The starting design is an 86-residue helical minibinder that sits against quinone oxidoreductase 2, mainly using its second and fourth helices, the adjoining loops and its C-terminal tail.

Target sequence: MKIAITGATGQLGHFVIDALLKETKAENIIALVRNIEKAVELKDKGIELRLFDYDQPETLAPALQEVDKLLLISANEVGRRTPQHAAVIDAAKAANVPYIAYTSLLNADTNPLGLAQEHRETESLIKTSGLKYTFLRNNWYSENYLANAQHVAEQGTLYGSAKDGKISSASRQDYAEAAAKVLTSQGHDNKTYELAGSTSFTLSDLAGYIAKASGKAVQYQNISPEDYTSALKNAGLPDGLIEVIVDADVQTVKGAMYSDSKDLENLLGRKTTLIQDQITDLFK

Starting binder: NKEFQEALKKFNEAFKKAVENKGDKEADEKLYKAKQKLFEVFLKGYFRGDDLDDEEIAQFFEANKLYSDHNGHDPKFVFGLINIVF

The two are predicted to dock like this:
């Protein structure tokens, strides 16, 4: 059985590879990569590398020959993802790949996040493709909330636009282990999993976790979405990324980052990693 | 990476002009747009995992430090934000 992974060297993909190596032999894993020479570490582990480049569509279908299960990790170019994903789905059909798992978004069908639209479109393309599928609807990564924790500790204030909205994020490792479980076991055909952390927190809770771990006074200060946008613009972030960051906080107010679903912990066979533990480790 | 090198060149040119013409709104606007484009191109290569070499990664972080110093921002703020999406 051959399992192919898109985005295998990316932020989620490397955790998926690590999790797969615990569940199956390296020779069963195909890493779909844009640059073979920069992925030689995976080849050294016995993982087959195949050239796979969205900008070179002629690479896609040949790379999927003899693949039994494909994991499509969602692409990272917001606004361009649906055509890129369509090309992968078409290549999977052309190569007679029987099964695709897709890293979608929590409650993609109803989620008010702007990001949800490309996930809905991709799910629709997969559903109409004739491929057997699993939707791994990941919530936000806990790492997204850790990203500037050291800066926050130094300044004493966590800024955001999420008010008291609840967040049930999980770690990239948690989502990756769930993906590996689905890819290496049976019973997942045409299933949708709502993958959320075992616990929830608010940005005020997050500020408290940072304060405890750093030994410094830290509080959450809610600001308007307009002021948050201005601050991110002044930092020089691209407009598209700013829109995603601010929208994430705004929609957190509406529950976009929260679910009490147990699908993730049930797939893992354990509770998800607590964000407070990740924060404690960050300040060690 | 040709796209990254072109964006970096335009950033360096805009940065030099903004430093030489302190307080000039047009120069500051050009620097801002050049930084946004450089960041966009960096993230494209960074998230694909292998499109930038170590020298190019170092050049981005140096450019980010220069921009942040010019505008009075903490450069670690940008480092944290790189991991926010996906």
């Amino acid at each position: 059985m051959k399992i192919a992974i898109t985005g295998a060297t990316g932020q989620l993909g490397h955790f998926v590879i690590d999790a797969l190596l615990k569940e199956t032999k390296a020779e069963n894993i195909i890493a779909l990569v844009r640059n073979i020479e920069k992925a030689v570490e995976l080849k050294d582990k016995g993982i087959e590398l195949r050239l796979f480049d969205y900008d070179q569509p002629e690479t896609l279908a040949p790379a999927l020959q003899e693949v039994d299960k494909l994991l499509l990790i969602s692409a990272n170019e917001v606004g361009r993802r649906t055509p890129q994903h369509a090309a992968v789905i078409d290549a999977a059909k052309a190569a007679n790949v029987p099964y695709i798992a897709y890293t979608s978004l929590l409650n993609a069908d109803t989620n008010p996040l702007g990001l949800a639209q490309e996930h809905r479109e991709t799910e629709s393309l997969i559903k109409t493709s004739g491929l057997k599928y699993t939707f791994l609807r990941n919530n936000w990564y806990s790492e997204n909330y850790l990203a500037n924790a050291q800066h926050v500790a130094e300044q004493g204030t966590l800024y955001g636009s999420a008010k008291d909205g609840k967040i049930s994020s999980a770690s990239r490792q948690d989502y990756a282990e769930a993906a590996a479980k689905v890819l290496t076991s049976q019973g997942h055909d045409n299933k949708t999993y709502e993958l959320a952390g075992s616990t929830s927190f608010t940005l005020s809770d997050l500020a408290g976790y940072i304060a405890k771990a750093s030994g410094k006074a830290v509080q959450y200060q809610n600001i308007s979405p307009e002021d948050y946008t201005s601050a991110l613009k002044n930092a020089g972030l691209p407009d598209g990324l700013i829109e995603v960051i601010v929208d994430a906080d705004v929609q957190t107010v509406k529950g976009a980052m929260y679910s009490d679903s147990k699908d993730l912990e049930n797939l893992l066979g354990r509770k998800t990693t607590l964000i407070q533990d990740q924060i404690t480790d960050l300040f060690k | 990476n040709k796209e990254f090198q072109e964006a970096l060149k335009k950033f360096n040119e805009a940065f030099k002009k903004a430093v030489e013409n302190k307080g000039d709104k047009e120069a500051d606007e050009k620097l801002y747009k050049a930084k946004q484009k450089l960041f966009e191109v960096f993230l494209k290569g960074y998230f694909r995992g292998d499109d930038l070499d170590d020298e190019e990664i170092a050049q981005f972080f140096e450019a980010n430090k220069l921009y942040s110093d010019h505008n009075g921002h903490d450069p670690k703020f940008v480092f944290g934000l790189i991991n926010i999406v996906f």

Binder F39, F77, L81 and I84 cover a hydrophobic patch formed by target L232, A235, L237, P238 and I245. Binder R48 and D51 pair with charged target residues around R34, while binder D74 and K76 meet target H151 and E154. All structures and binding effects described here are computed, and none has been measured.

The first variant is L81F, on helix 4, where the leucine rests against target L237. Predicted affinity is much higher. The phenylalanine keeps that contact and also reaches target L232 and I245, so the larger ring probably fills the hydrophobic patch more completely. This becomes the working design, the sequence on which further mutations are made.

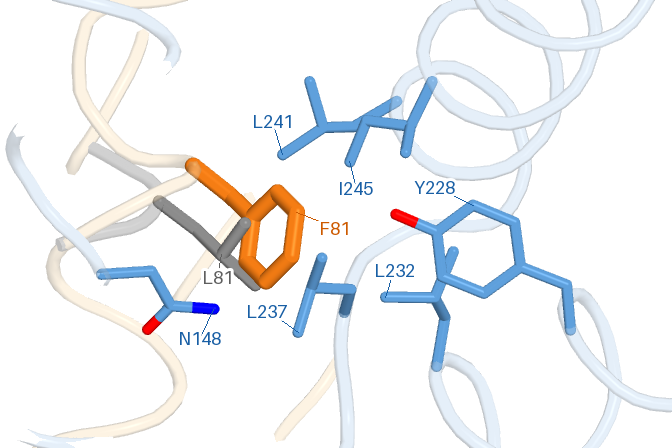
L81F beside target L232, L237 and I245, with the old side chain gray, the new one orange and target residues blue. Only one of the repeated predictions is pictured each time, with dashes for its possible hydrogen bonds; the description keeps to bonds found in a majority of the models.

D51S+N83F changes a loop aspartate that forms a salt bridge with target R34, and a helix 4 asparagine that touches target Q11 and bonds through its backbone to target R172. The pair lowers predicted affinity and is dropped. The serine only grazes R34, and the phenylalanine keeps the backbone bond but leaves Q11. Either loss could be responsible.

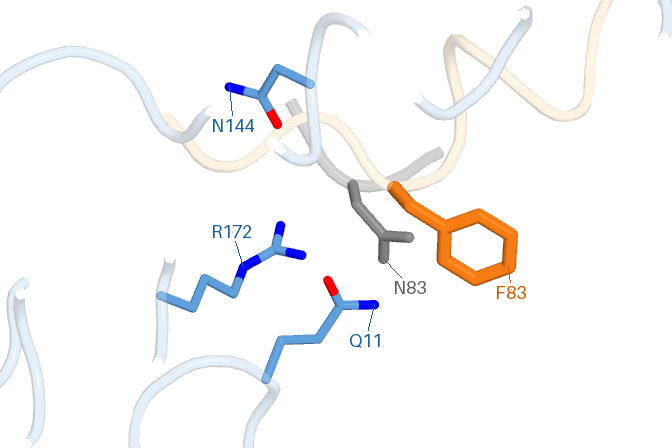
N83F with target Q11, N144 and R172.

On helix 2, Q36W+F39L replaces a glutamine that hydrogen bonds to target D239 and the L237 backbone, and a phenylalanine lying on target L237 and P238. Predicted affinity is far lower. The binder can no longer be placed reliably, so there are no new contacts to read. Tryptophan probably cannot reproduce the amide's bonds, and leucine offers less surface, but their effects cannot be separated.

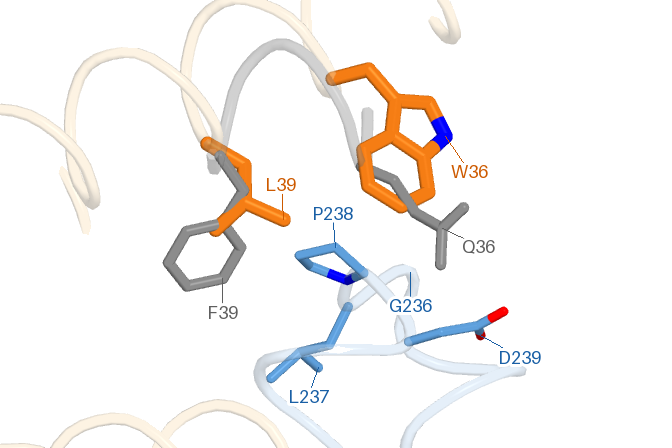
Q36W+F39L along target G236, L237, P238 and D239.

F77Y+V85L alters a helix 4 ring seated on target H151, L232 and A235, together with a tail valine that has no consistent partner. Here too, predicted affinity comes out much lower. The tyrosine loses target A235, while the leucine finds target L241. A hydroxyl may be unwelcome in this largely nonpolar spot, though it is not tested alone.

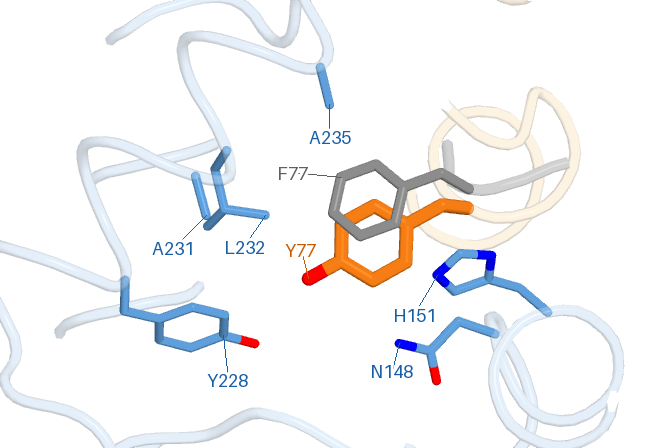
F77Y among target H151, L232 and A235.

Binder D74, in the loop before helix 4, hydrogen bonds to target H151 but lies near the like charge of target E154. With D74L, predicted affinity is far lower, and no dependable binding arrangement emerges. The aspartate's polar bond, or its role in shaping the loop, likely outweighs any repulsion. The working design still carries only L81F.

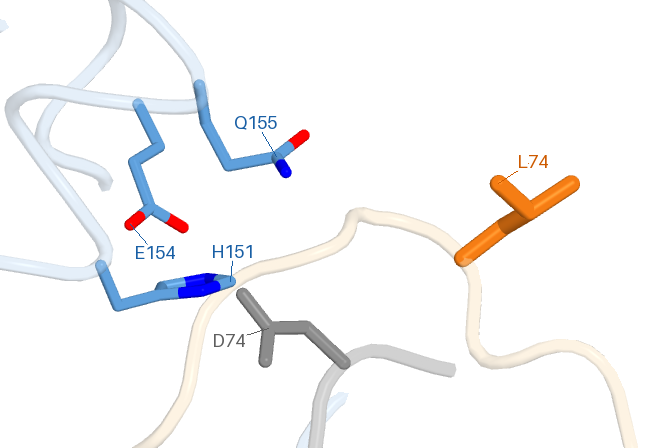
D74L laid onto the earlier design's pose, near target H151, E154 and Q155.

F47Y+F86Q changes two rings that touch target N76, one on helix 2 and one at the C-terminus. Predicted affinity is higher, and both mutations are kept. The tyrosine stays on N76, while the glutamine packs against target W140 and Y141 and adds hydrogen bonds with target H119 and the N139 backbone. Binder I84 and V85 gain contacts too, suggesting a better seated tail, although Y47 may contribute.

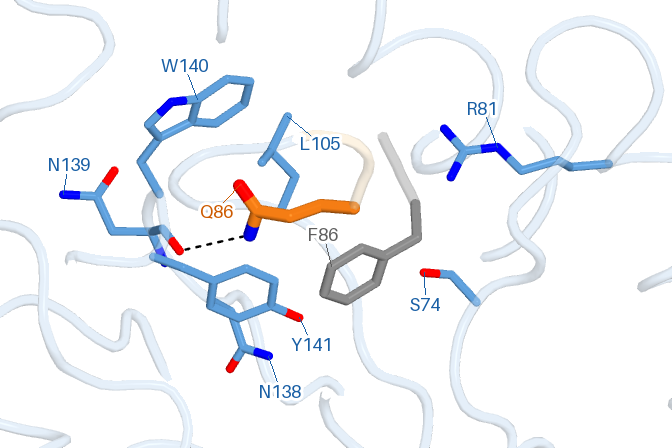
F86Q with target R81, N139, W140 and Y141.

In H73I+V85L, the original loop histidine touches target N234 and bonds to its backbone, and the valine by now lies against target N76 and V78. This variant raises predicted affinity and becomes the working design. The isoleucine stays on N234 without the bond, and the leucine spans target V78 and L115, while binder Q86 gives up several contacts. Better nonpolar packing may explain the gain. V85L also appeared in an unfavorable pair, so a mutation cannot be judged from one combination.

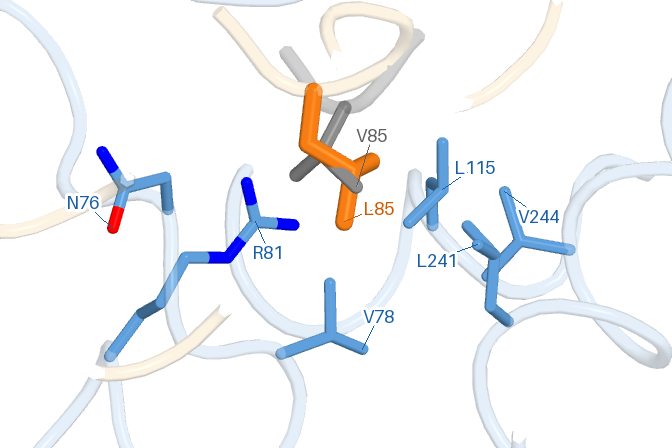
V85L near target N76, V78 and L115.

K35M replaces a helix 2 lysine that bonds to the backbone of target A235 and leans on target G236. Predicted affinity is essentially unchanged, and the lysine stays. Methionine preserves the packing without the hydrogen bond, which suggests that the bond adds little on balance.

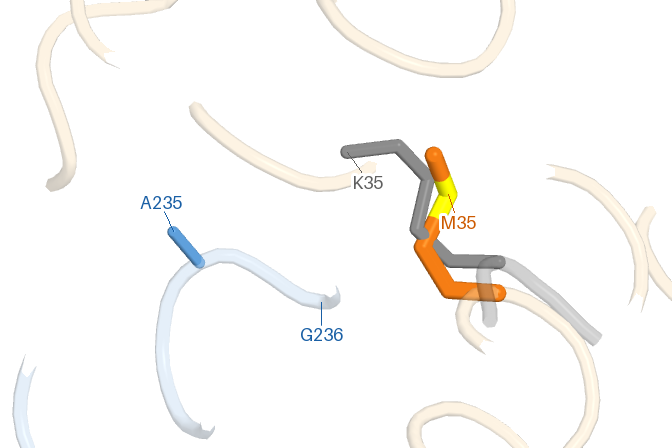
K35M next to target A235 and G236.

F39R+F79Y involves the helix 2 ring covering target L237 and P238, plus a helix 4 ring that just brushes target A147 and N148. The result is a much lower predicted affinity, with no trustworthy placement of the binder. Putting a charge against the nonpolar patch is the likelier cause, but a role for F79Y cannot be excluded.

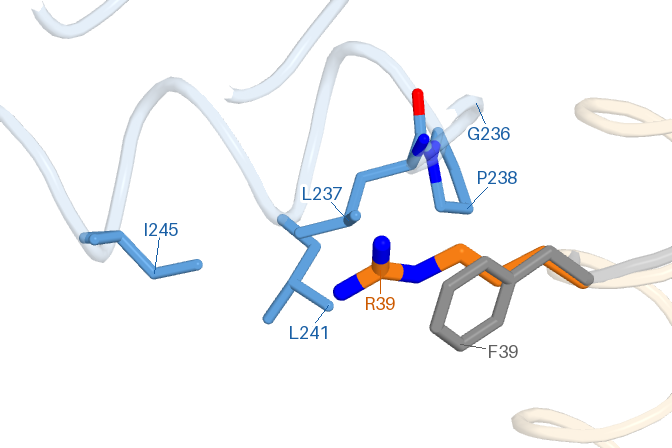
F39R laid onto the earlier design's pose, by target L237, P238 and L241.

F77L+F79I swaps two helix 4 rings for aliphatic side chains, the first contacting target H151, L232 and A235 and the second hardly engaging the target. Predicted affinity is lower, so neither is kept. Binder L77 holds only H151, and I79 has no lasting contact. The leucine seems too short to cover the hydrophobic part of the site.

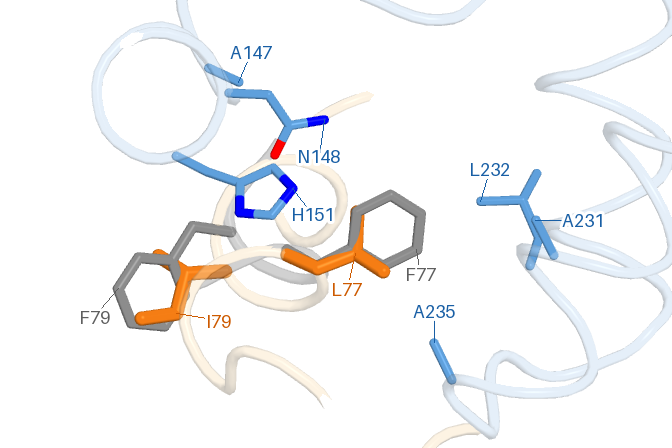
F77L+F79I with target N148, H151, L232 and A235.

R48W+F77V changes that same ring at 77 along with the helix 2 arginine that forms salt bridges with target D55 and E77. Together they make predicted affinity far lower. The tryptophan makes new contacts, including target G7, Y54 and A75, but cannot replace the ion pairs, and the valine reaches only target H151. The added packing apparently fails to offset these losses.

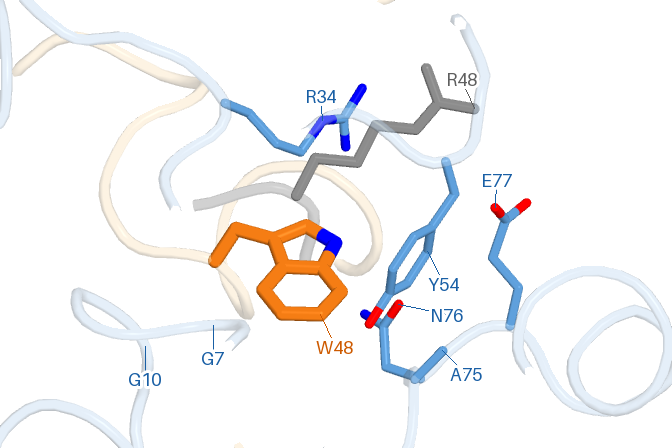
R48W among target G7, R34, Y54, A75 and E77.

K9E reverses a charge on helix 1, where the lysine has no regular contact with the target. Predicted affinity stays about level. The glutamate finds no partner either, as expected away from the interface, and it is not carried forward.

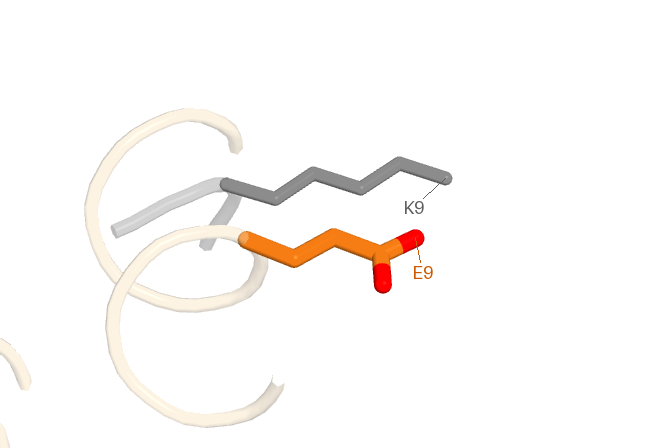
K9E, with no target residue close enough to be drawn.

L52Y+K76R replaces a loop leucine whose backbone bonds to target K38, and a helix 4 lysine paired with target E154. Predicted affinity is lower than for the working design. The tyrosine loses hold of the target, and the arginine only skims E154 and its neighbors. Keeping a charge does not guarantee keeping a salt bridge, although disturbance of the loop around position 52 could matter as much.

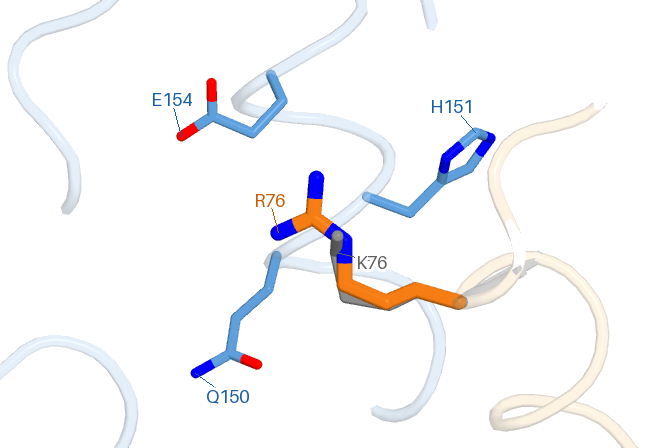
K76R beside target Q150, H151 and E154.

Y32D+F81V changes a helix 2 tyrosine lying on target K233 and G236, and the ring that spans target L232, L237 and I245. A far lower predicted affinity rules it out. The aspartate makes no stable contact, and the valine retains only L237. An underfilled patch would agree with the L81F result, though Y32D may add to the cost.

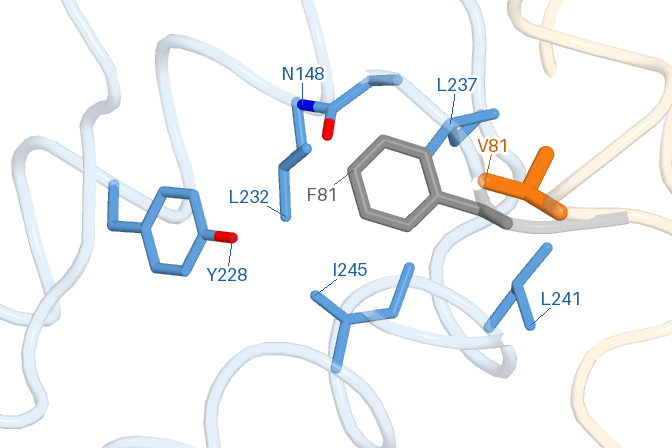
F81V facing target L232, L237 and I245.

Y47G+F77W removes the side chain resting on target N76 and enlarges the one on target H151, L232 and A235. Predicted affinity is lower, and the working design stands. Glycine scarcely meets N76, and nearby binder D50 loses bonds to target R34 and K38. The tryptophan keeps its predecessor's contacts and adds target A231. A loosened end of helix 2 is a plausible cause, but the larger ring could also be a poor fit.

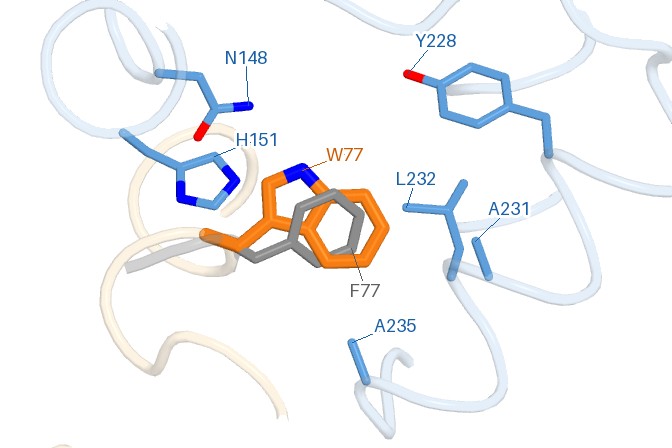
F77W with target H151, A231, L232 and A235.

Y32L+N71F revisits the tyrosine on target K233 and G236 and changes a helix 3 asparagine with no settled target contact. Predicted affinity is higher, and both mutations are kept. The leucine touches only K233, and the phenylalanine remains unengaged, so their own contacts do not explain the gain. The effect may be indirect, since binder Q36, Y67 and D74 pick up contacts with target P238, N234 and Q155, respectively.

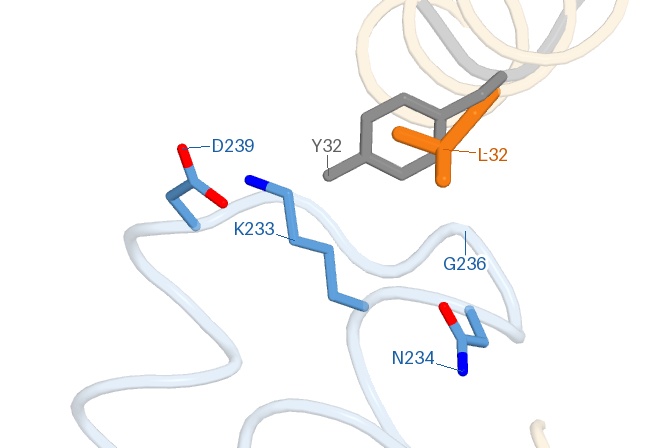
Y32L near target K233, N234 and G236.

The best design overall is Y32L+F47Y+N71F+H73I+L81F+V85L+F86Q, with much higher predicted affinity than the start and a confidently modelled interface.

Final binder: NKEFQEALKKFNEAFKKAVENKGDKEADEKLLKAKQKLFEVFLKGYYRGDDLDDEEIAQFFEANKLYSDHFGIDPKFVFGFINILQ

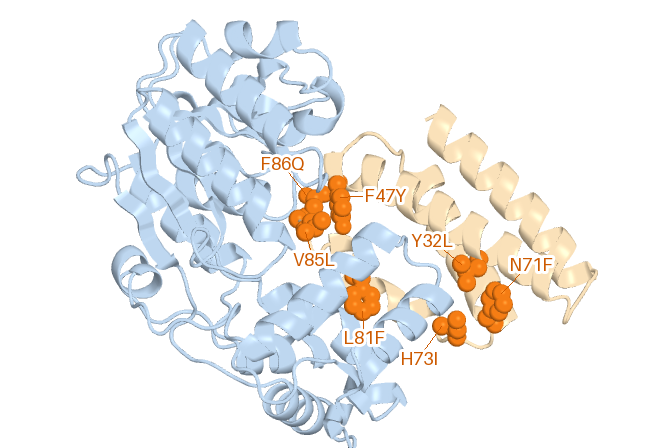
The whole final complex, with the target pale blue, the binder pale orange and side chains that differ from the start as orange spheres.

For this target, the predictions favor phenylalanines at binder positions 39, 77 and 81, covering the hydrophobic patch around target L232, L237 and I245. The evidence is cleanest at 81, since 39 and 77 change only in pairs. Around that core they favor keeping specific polar partners: binder Q36 for target D239 and the L237 backbone, D74 for target H151, K76 for target E154, R48 for target D55 and E77, and D50 and D51 for target R34. In the combinations tried, they also favor tyrosine at 47, nonpolar residues at 32, 71 and 73, and a tail ending in leucine and glutamine.

The predictions argue against shrinking the core rings or giving them a charge or hydroxyl, against glycine at 47, and against trading the polar side chains at 36, 48 or 74 for hydrophobic bulk.